Scientist: A lysine held between antibody aspartates stands out at this site on YqgQ, from Schleiferilactobacillus.

The target sequence is: MPGDIKLRNLYDVQQLLEKFGILVHLGKRLWDIELMTIELEHVYTAGLLDAKIYVKARAVLRRERENELRQQPKNHESSEQQHGR

The starting antibody Fv is: VH: EVQLVESGAEVKKPGASVKVSCKASGYTFEDDLMHWVRQAPGQRLEWMGWIVFVPPFGKYSQKFQDRVTITRDTSASTAYMELSSLRSEDTAIYYCARDGVDDEDSPSNSLSDILDYWGQGTLVTVSS VL: QSALTQPASVSGSPGQSITISCTGTSSDVDFIDDVSWFQQHPGKAPKLMLYDVSNRASGVSSRFSGSKSGNTASLTISGLQAEDEADYYCSSNDQSIGQVFGGGTKLTVL

A model of the two together, with the target as the first chain:
């Protein structure tokens, strides 16, 4: 089925952005999420992405960011080696 | 528990403007987009436009694009539809409707119109 | 509404099945892949019944089903009940023009 894109998690949004030649890999999951949010908005405002796909992808990134921040309870993310949620 | 509550009925004269509000609760306001749909008495549903809230982008039906403005106040979880240069043909019930998904097990990126929650409707009457 | 065509009315007796059609009139067959169906009782806001052609919205009876064939989507109501008497709208969207509603079908239960 063409046009059936799953947008459930960070990986799915990465796959969406790769279709526009955008590969985000900064080495920290939180940093990746934040840049992906910026790049997703650029793709949308350039008229390249359907509004419904954009809002769903953005909602995924918002939830993934919240989950990632919850998983960093003690010190700054610079000392964390895993990107968890 | 998702609710869309619209502002009260309005009576307007031809040439005036009306601004209908739609206050959302029970979900993260910025995660969905909002449609405005009207229905004149005894007539079909008529799409007016939608808005994406972040960034604030509106898309308007060709019929209304010169007279309608859809805006929002994210801090108040409220969307607005303003229709200017009113005529008697604009007498209708004006609905807001969010475009979301029915449950979390459904495909998260459905392209169909999932207008799952609607406001109660705002009657706007335009008469001399 | 030239993009989605519905019959103006259909009728049936309690217990029967009825089908309401929604036919795309543009060459863009993607319209039919994204069809939603809404029920509207007099004086009430529309209620989402189906989306993505055949997925029932939460709380919608299994008596309501959807299908497509070619450029036509169909809403089928089985075991027709008096409460099913309402107006029914199909809708779809186009990335360039936005959302489109069909003209609506009045279902009468005799």
């Amino acid at each position: 089925m063409p046009g059936d894109i799953k947008l459930r998690n960070l990986y799915d949004v990465q796959q969406l952005l790769e279709k526009f030649g955008i590969l985000v890999h900064l080495g920290k999951r939180l940093w990746d999420i934040e840049l992906m949010t910026i790049e997703l908005e650029h793709v949308y405002t350039a008229g390249l992405l359907d509004a419904k796909i954009y809002v769903k992808a953005r909602a995924v990134l918002r939830r993934e960011r919240e989950n990632e921040l919850r998983q960093q309870p003690k010190n700054h993310e610079s000392s964390e080696q895993q990107h968890g949620r | 528990e998702v609710q869309l509550v619209e502002s009260g009925a309005e009576v307007k004269k031809p040439g005036a403007s009306v601004k209908v509000s739609c206050k959302a609760s029970g979900y993260t306001f910025e995660d969905d987009l909002m449609h405005w749909v009207r229905q004149a008495p005894g007539q079909r549903l008529e799409w007016m436009g939608w808005i994406v809230f972040v960034p604030p982008f509106g898309k308007y039906s060709q019929k209304f694009q010169d007279r309608v403005t859809i805006t929002r106040d994210t801090s108040a979880s409220t969307a607005y539809m303003e229709l200017s240069s009113l005529r008697s043909e604009d007498t209708a019930i004006y609905y807001c409707a969010r475009d979301g998904v029915d449950d979390e097990d459904s495909p998260s990126n459905s392209l169909s119109d999932i207008l799952d929650y609607w406001g109660q409707g705002t009657l706007v009457t335009v008469s001399s | 509404q030239s993009a989605l065509t519905q019959p103006a009315s259909v009728s049936g007796s309690p217990g029967q099945s009825i089908t309401i059609s929604c036919t795309g009139t543009s060459s863009d067959v993607d319209f039919i892949d994204d069809v939603s169906w809404f029920q509207q009782h007099p004086g009430k806001a529309p209620k989402l019944m189906l989306y993505d052609v055949s997925n029932r919205a939460s709380g919608v009876s299994s008596r309501f089903s959807g299908s497509k064939s070619g450029n036509t989507a169909s809403l089928t109501i089985s075991g027709l009940q008096a409460e099913d008497e309402a107006d029914y709208y199909c809708s779809s969207n186009d990335q360039s023009i936005g959302q489109v509603f069909g003209g609506g079908t009045k279902l009468t239960v005799l």

Colleague: That is target Lys52, salt-bridged to VH Asp99 and Asp113 in CDR-H3. CDR-H1 faces target Val55, Arg58 and Arg62, while CDR-H2 meets target Tyr44 and Tyr54. Numbering runs sequentially along each chain, without an antibody scheme. Every effect rests on a model's assessment of the interface, so structures and outcomes alike are computed, not measured.

Scientist: Does VH Pro55→Ile with Ser108→Phe improve binding?

Colleague: No, predicted binding is worse than at the start. The pose shifts, and VH residue 55 leaves target Glu41 and Tyr54 for Arg58, which loses its salt bridge to VH Glu30. VH Phe108 only grazes the target's N-terminal loop. This design cannot apportion the blame.

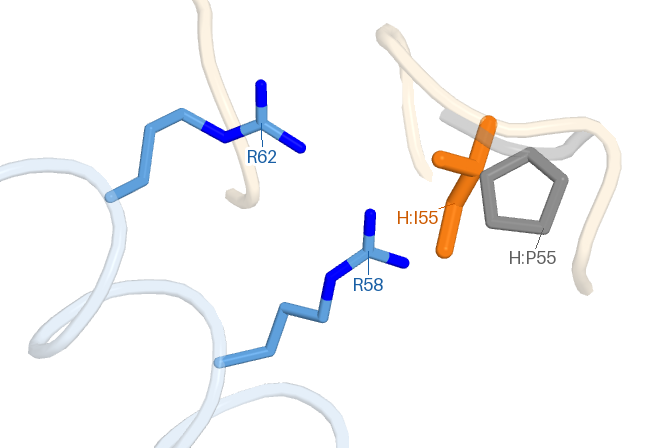
VH Pro55→Ile near target Arg58 and Arg62, with the old binder overlaid on the new pose, the old side chain gray, the new orange and target residues blue. Throughout, dashed lines are the polar contacts of just the one model drawn; the text counts only contacts that most of the models share.

Scientist: Would passing over VH Asn109→Val mean missing a better binder?

Colleague: Yes, it is predicted to bind better and becomes the running best. In CDR-H3, asparagine rests against target Ile5 and Leu7. Valine keeps those, adds target Lys52, Ile53 and Lys56, and forms a backbone-to-backbone hydrogen bond with Ile5. A compact nonpolar side chain probably suits this greasy gap between loop and helix.

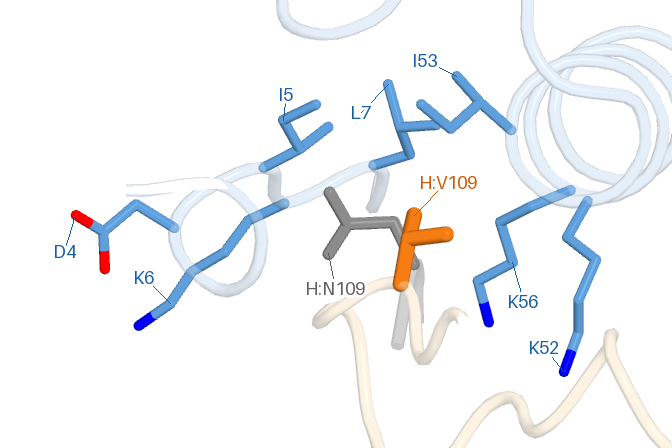
VH Asn109→Val among target Ile5, Leu7, Lys52, Ile53 and Lys56.

Scientist: Does VH Asp31→Asn do anything to binding at all?

Colleague: Yes, it weakens modelled binding. This CDR-H1 aspartate lies against target Ala59 and forms a salt bridge with Arg62, whereas asparagine only brushes them. Their sizes are similar, so the missing charge is the likely cause.

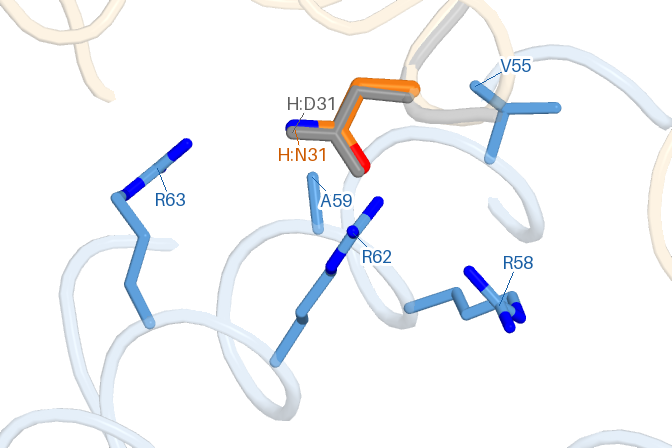
VH Asp31→Asn near target Ala59 and Arg62.

Scientist: Does VH Asp31→Trp with Val109→Phe weaken or strengthen the association?

Colleague: It greatly weakens the predicted association. The model cannot place the antibody reliably, so there are no new contacts to interpret. Losing the acid beside target Arg62 could hurt, as could crowding near target Leu7 and Ile53.

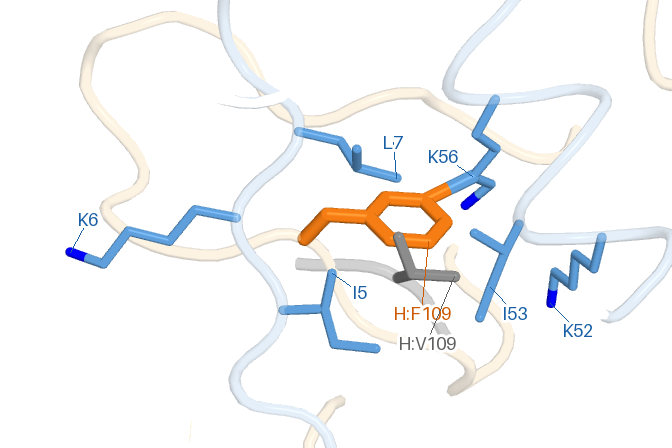
VH Val109→Phe with target Ile5, Leu7, Ile53 and Lys56.

Scientist: Is binding worse or better with VH Asp32→Tyr and Asp105→Thr?

Colleague: Better in the prediction, and both mutations join the running best. Contacts don't explain why: VH residue 32 still only skims target Val55, and VH residue 105 still has no stable partner. VH Leu33 gains contact with target Lys52, while some CDR-H3 contacts disappear. Neither mutation can be credited alone.

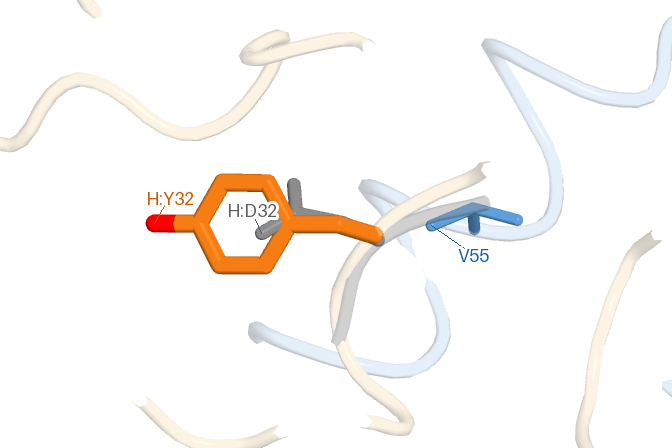
VH Asp32→Tyr beside target Val55.

Scientist: Say what VH Asp31→Ser with VL Asp34→Ser does to the interaction.

Colleague: It loosens the computed interaction. VH Ser31 loses the salt bridge to target Arg62, whereas VL residue 34 gives up only a glancing contact with target Pro2. Given the asparagine result, I suspect the VH mutation.

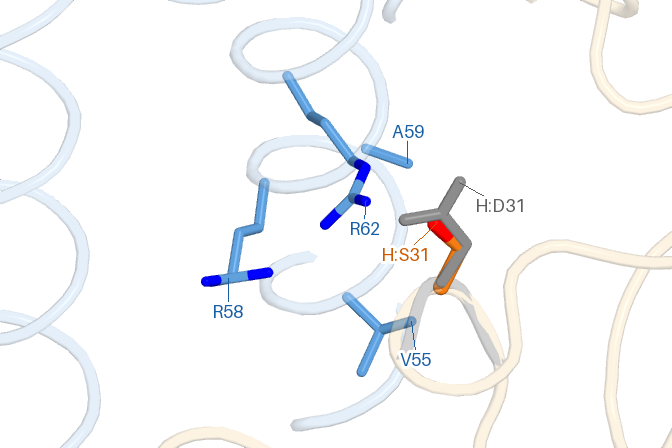
VH Asp31→Ser near target Val55, Ala59 and Arg62.

Scientist: Does VH Ser106→Leu improve binding?

Colleague: No, it is predicted to be roughly neutral. Neither side chain engages the target consistently, so leucine presumably has little to bury against. Nearby, VH Pro107 loses its hold on target Leu7 and Arg8, while VH Ser108 picks up target Asp4.

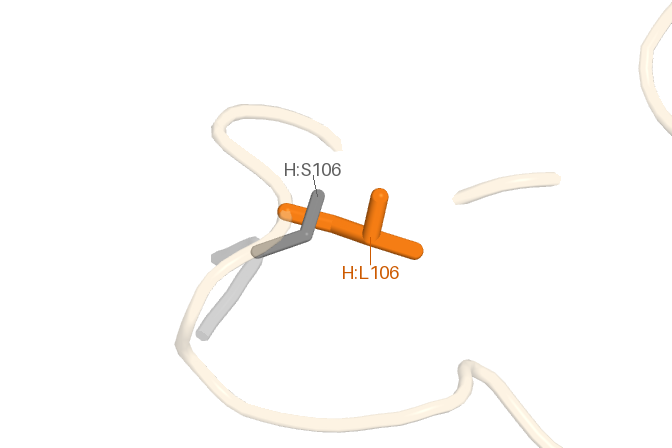
VH Ser106→Leu, with no target residue close enough to draw.

Scientist: If I skip VH Asp31→Trp alone, do I miss a better binder?

Colleague: No, predicted binding falls sharply. The bridge to target Arg62 goes, and tryptophan only grazes target Ala59 and Glu66. The pose shifts, also separating VH Glu30 from target Arg58. Bulk seems to compound the lost charge. This mutation could explain the earlier pairing's result, leaving the effect of VH Phe109 unknown.

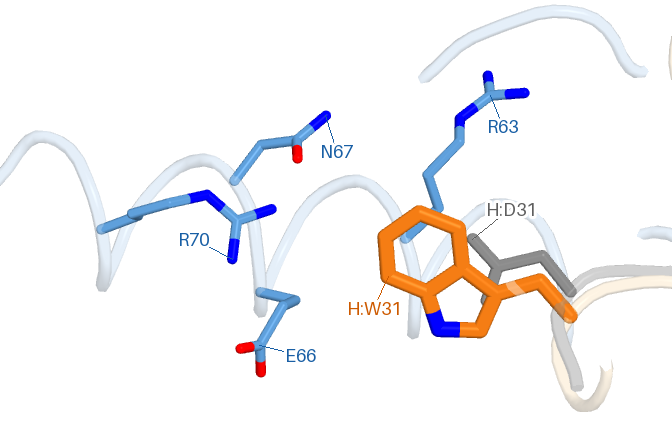
VH Asp31→Trp near target Arg63 and Glu66, with the old binder overlaid on the new pose.

Scientist: Does VH Asp99→Glu with Ser108→Thr affect binding at all?

Colleague: Yes, it weakens binding in the model, though the contacts offer no clear reason. VH Glu99 retains the salt bridge to target Lys52 and adds packing there. VH Thr108, like serine, only brushes target Gly3, Ile5 and Lys6. Either mutation could be responsible.

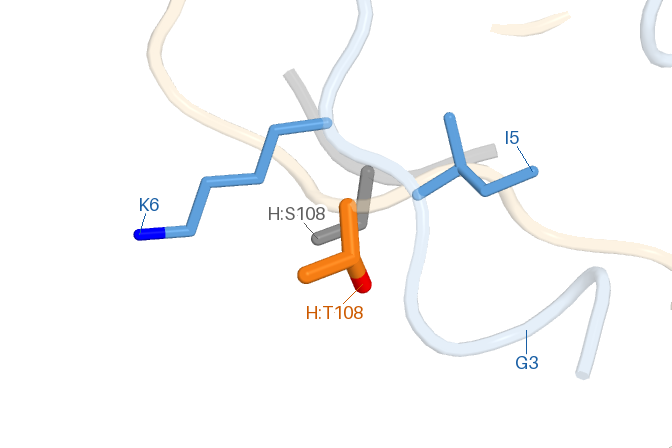
VH Ser108→Thr beside target Gly3, Ile5 and Lys6.

Scientist: Does VH Glu104→Pro weaken or strengthen the association?

Colleague: Neither, by the prediction. The glutamate has no lasting target contact, and proline just reaches target Arg63. This part of CDR-H3 appears peripheral.

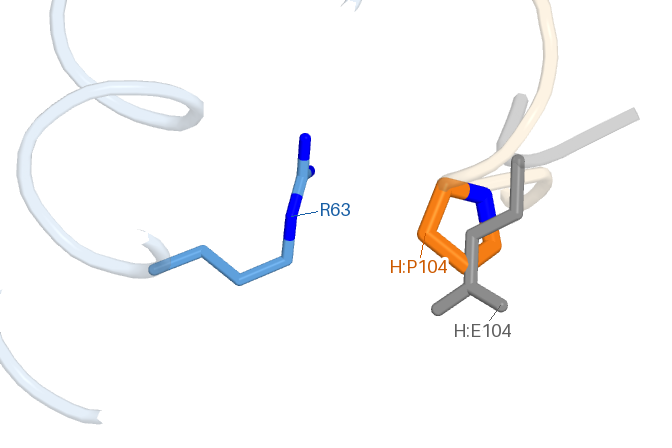
VH Glu104→Pro near target Arg63.

Scientist: Is binding worse or better with VH Ser112→Asn?

Colleague: Predicted binding is about the same. A backbone hydrogen bond with target Lys52 gives way to a light touch. That bond may be dispensable while VH Asp99 and Asp113 hold the lysine.

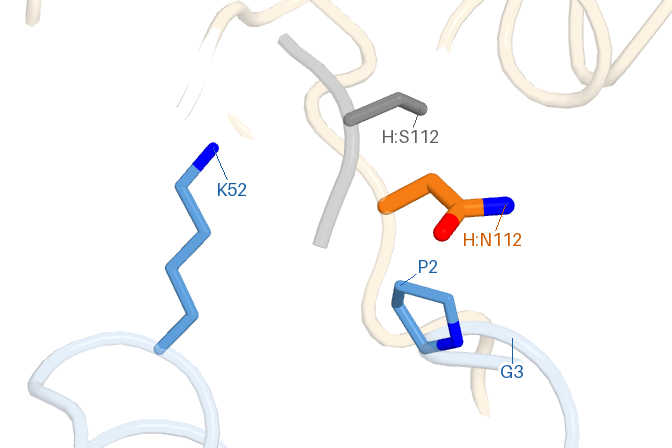
VH Ser112→Asn with target Pro2, Gly3 and Lys52.

Scientist: Say what VH Leu33→Asp does to the interaction.

Colleague: It loosens the modelled interaction severely, and no reliable pose emerges. This CDR-H1 leucine sits against target Lys52 and Val55. Aspartate probably sacrifices that nonpolar packing and puts a charge beside the valine, so a nearby lysine is no guarantee that an acid will fit.

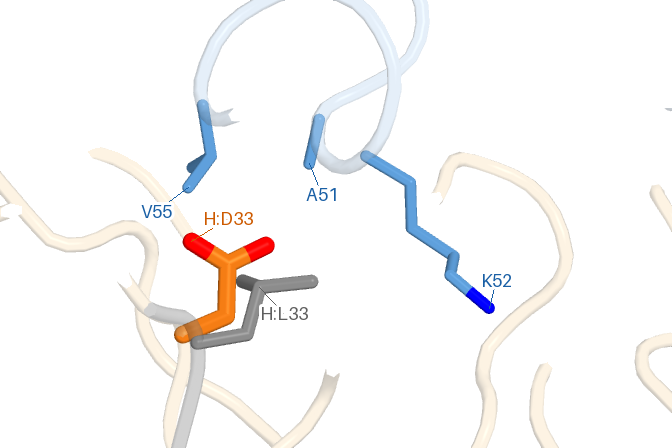
VH Leu33→Asp laid onto the earlier pose, with target Ala51, Lys52 and Val55.

Scientist: Does VH Leu33→Thr with Phe57→Tyr improve binding?

Colleague: No, predicted binding is far worse. VH Thr33 scarcely reaches target Val55, VH Tyr57 only skims target Tyr44, and VH Val52 loses its packing on that tyrosine. The result fits a need for leucine's longer nonpolar side chain, but the mutations aren't separated.

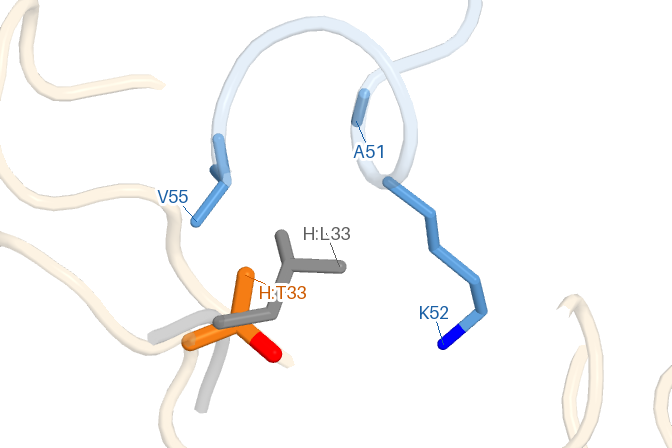
VH Leu33→Thr facing target Ala51, Lys52 and Val55.

Scientist: Would leaving out VL Asp30→Val with Asp34→Gly cost me a better binder?

Colleague: No, it is expected to bind about the same. In CDR-L1, residue 30 has no regular partner either way, and residue 34 loses only its faint contact with target Pro2. That loop seems to contribute little.

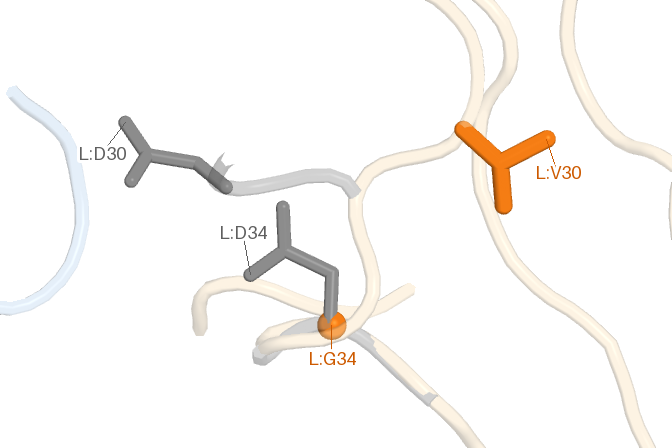
VL Asp30→Val and Asp34→Gly, with the old binder overlaid on the new pose and no target residue close enough to draw.

Scientist: Does VH Pro55→Tyr do anything to binding?

Colleague: Yes, it greatly weakens predicted binding. The new ring keeps target Glu41 but loses target Tyr54, and the backbone hydrogen bond from VH Val54 to Tyr54 goes too. Proline may hold CDR-H2 in the shape these contacts require.

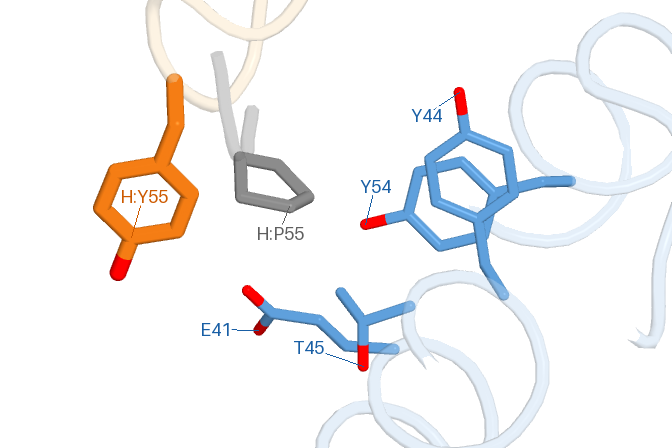
VH Pro55→Tyr among target Glu41, Tyr44, Thr45 and Tyr54.

Scientist: Does VH Phe57→Asp weaken or strengthen the association?

Colleague: It strengthens the computed association and joins the running best. Phenylalanine simply leans on target Tyr44. Aspartate keeps that contact and adds a hydrogen bond, plausibly because a carboxylate is a good acceptor for a tyrosine hydroxyl. VH Trp50 also gains packing against target Lys52.

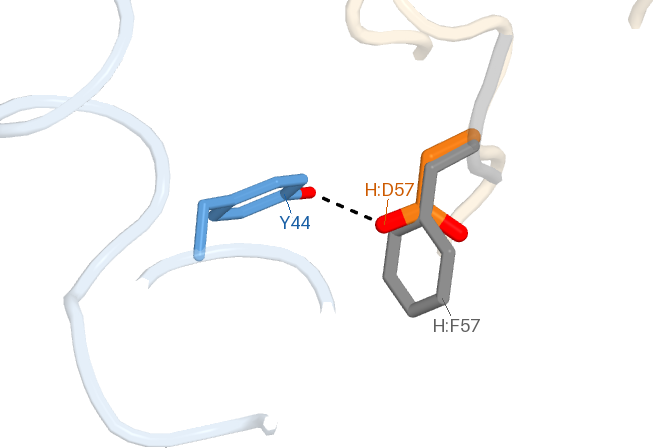
VH Phe57→Asp beside target Tyr44.

Scientist: Is binding worse or better with VH Ser106→Leu and Ser112→Asp?

Colleague: Neither, according to the model. VH residue 106 trades a slight touch of target Lys56 for one of Arg8. VH Asp112 keeps the backbone hydrogen bond with target Lys52 but adds no salt bridge, so its charge apparently goes unused. VH Trp50 and Leu111 lose contacts with that lysine.

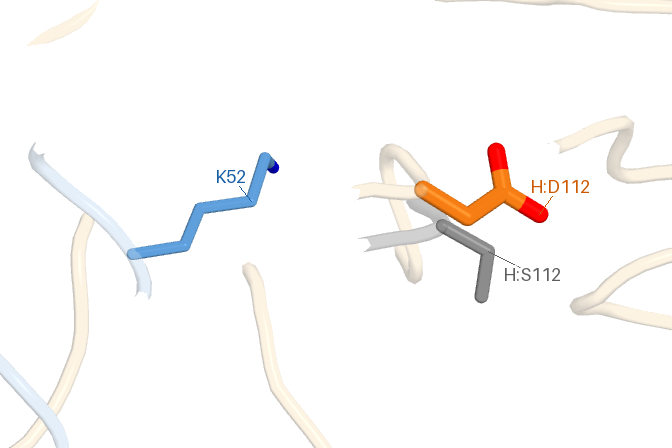
VH Ser112→Asp beside target Lys52.

Scientist: Say what VH Pro55→Ile alone does to the interaction.

Colleague: It loosens the predicted interaction. Isoleucine keeps target Glu41 and Tyr54 and even adds Tyr44, but VH Glu30 loses its salt bridge to target Arg58, as in the earlier isoleucine design. Again, proline's value may lie in positioning the surrounding residues.

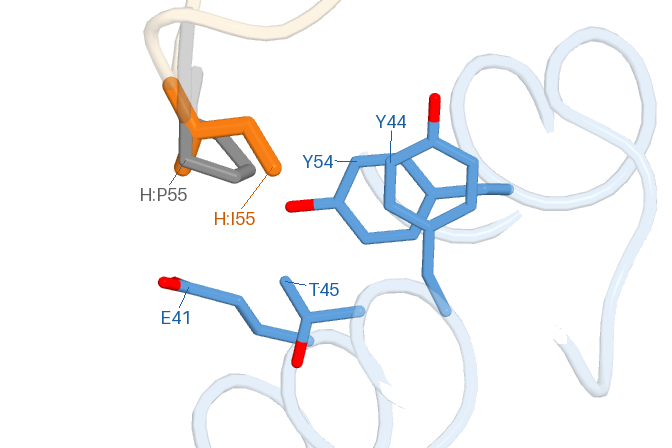
VH Pro55→Ile among target Glu41, Tyr44, Thr45 and Tyr54.

Scientist: Which design is best overall?

Colleague: The one carrying VH Asp32→Tyr, Phe57→Asp, Asp105→Thr and Asn109→Val, with VL unchanged. It is predicted to bind far better than the start, and its interface is modelled with confidence.

Its sequence is: VH: EVQLVESGAEVKKPGASVKVSCKASGYTFEDYLMHWVRQAPGQRLEWMGWIVFVPPDGKYSQKFQDRVTITRDTSASTAYMELSSLRSEDTAIYYCARDGVDDETSPSVSLSDILDYWGQGTLVTVSS VL: QSALTQPASVSGSPGQSITISCTGTSSDVDFIDDVSWFQQHPGKAPKLMLYDVSNRASGVSSRFSGSKSGNTASLTISGLQAEDEADYYCSSNDQSIGQVFGGGTKLTVL

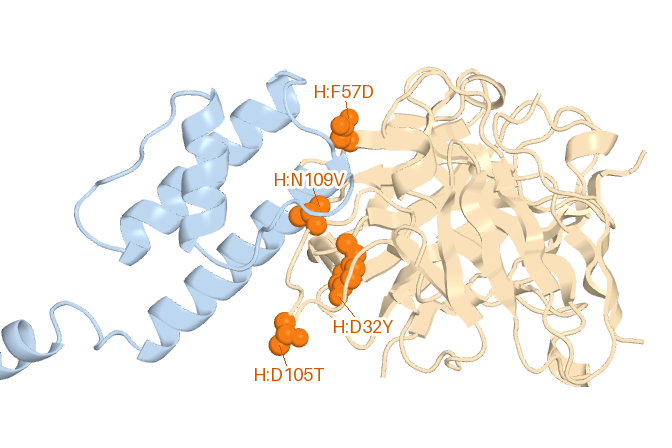
The final complex, with the target pale blue, the binder pale orange and side chains that differ from the start as orange spheres.

Scientist: So what does this target want from a binder?

Colleague: The predictions favor an interface carried by VH, with acids meeting the target's basic residues and nonpolar side chains between them. VH Asp31 against target Arg62 is the best-supported acid. VH Glu30 pairs with target Arg58, and VH Asp99 and Asp113 with target Lys52, though none of those is mutated alone.

They also favor leucine at VH 33 against target Val55, proline at VH 55 beside target Tyr54, a hydrogen-bonding aspartate at VH 57 for target Tyr44, and a compact valine at VH 109 between target Leu7 and Ile53. VH Tyr32 and Thr105 are supported only as a pair.

They argue against neutral or bulky replacements at VH 31, short polar side chains at VH 33, and larger residues in place of VH Pro55. The mutations tried at VH 104, 106 and 112, and the paired CDR-L1 mutations, make little predicted difference.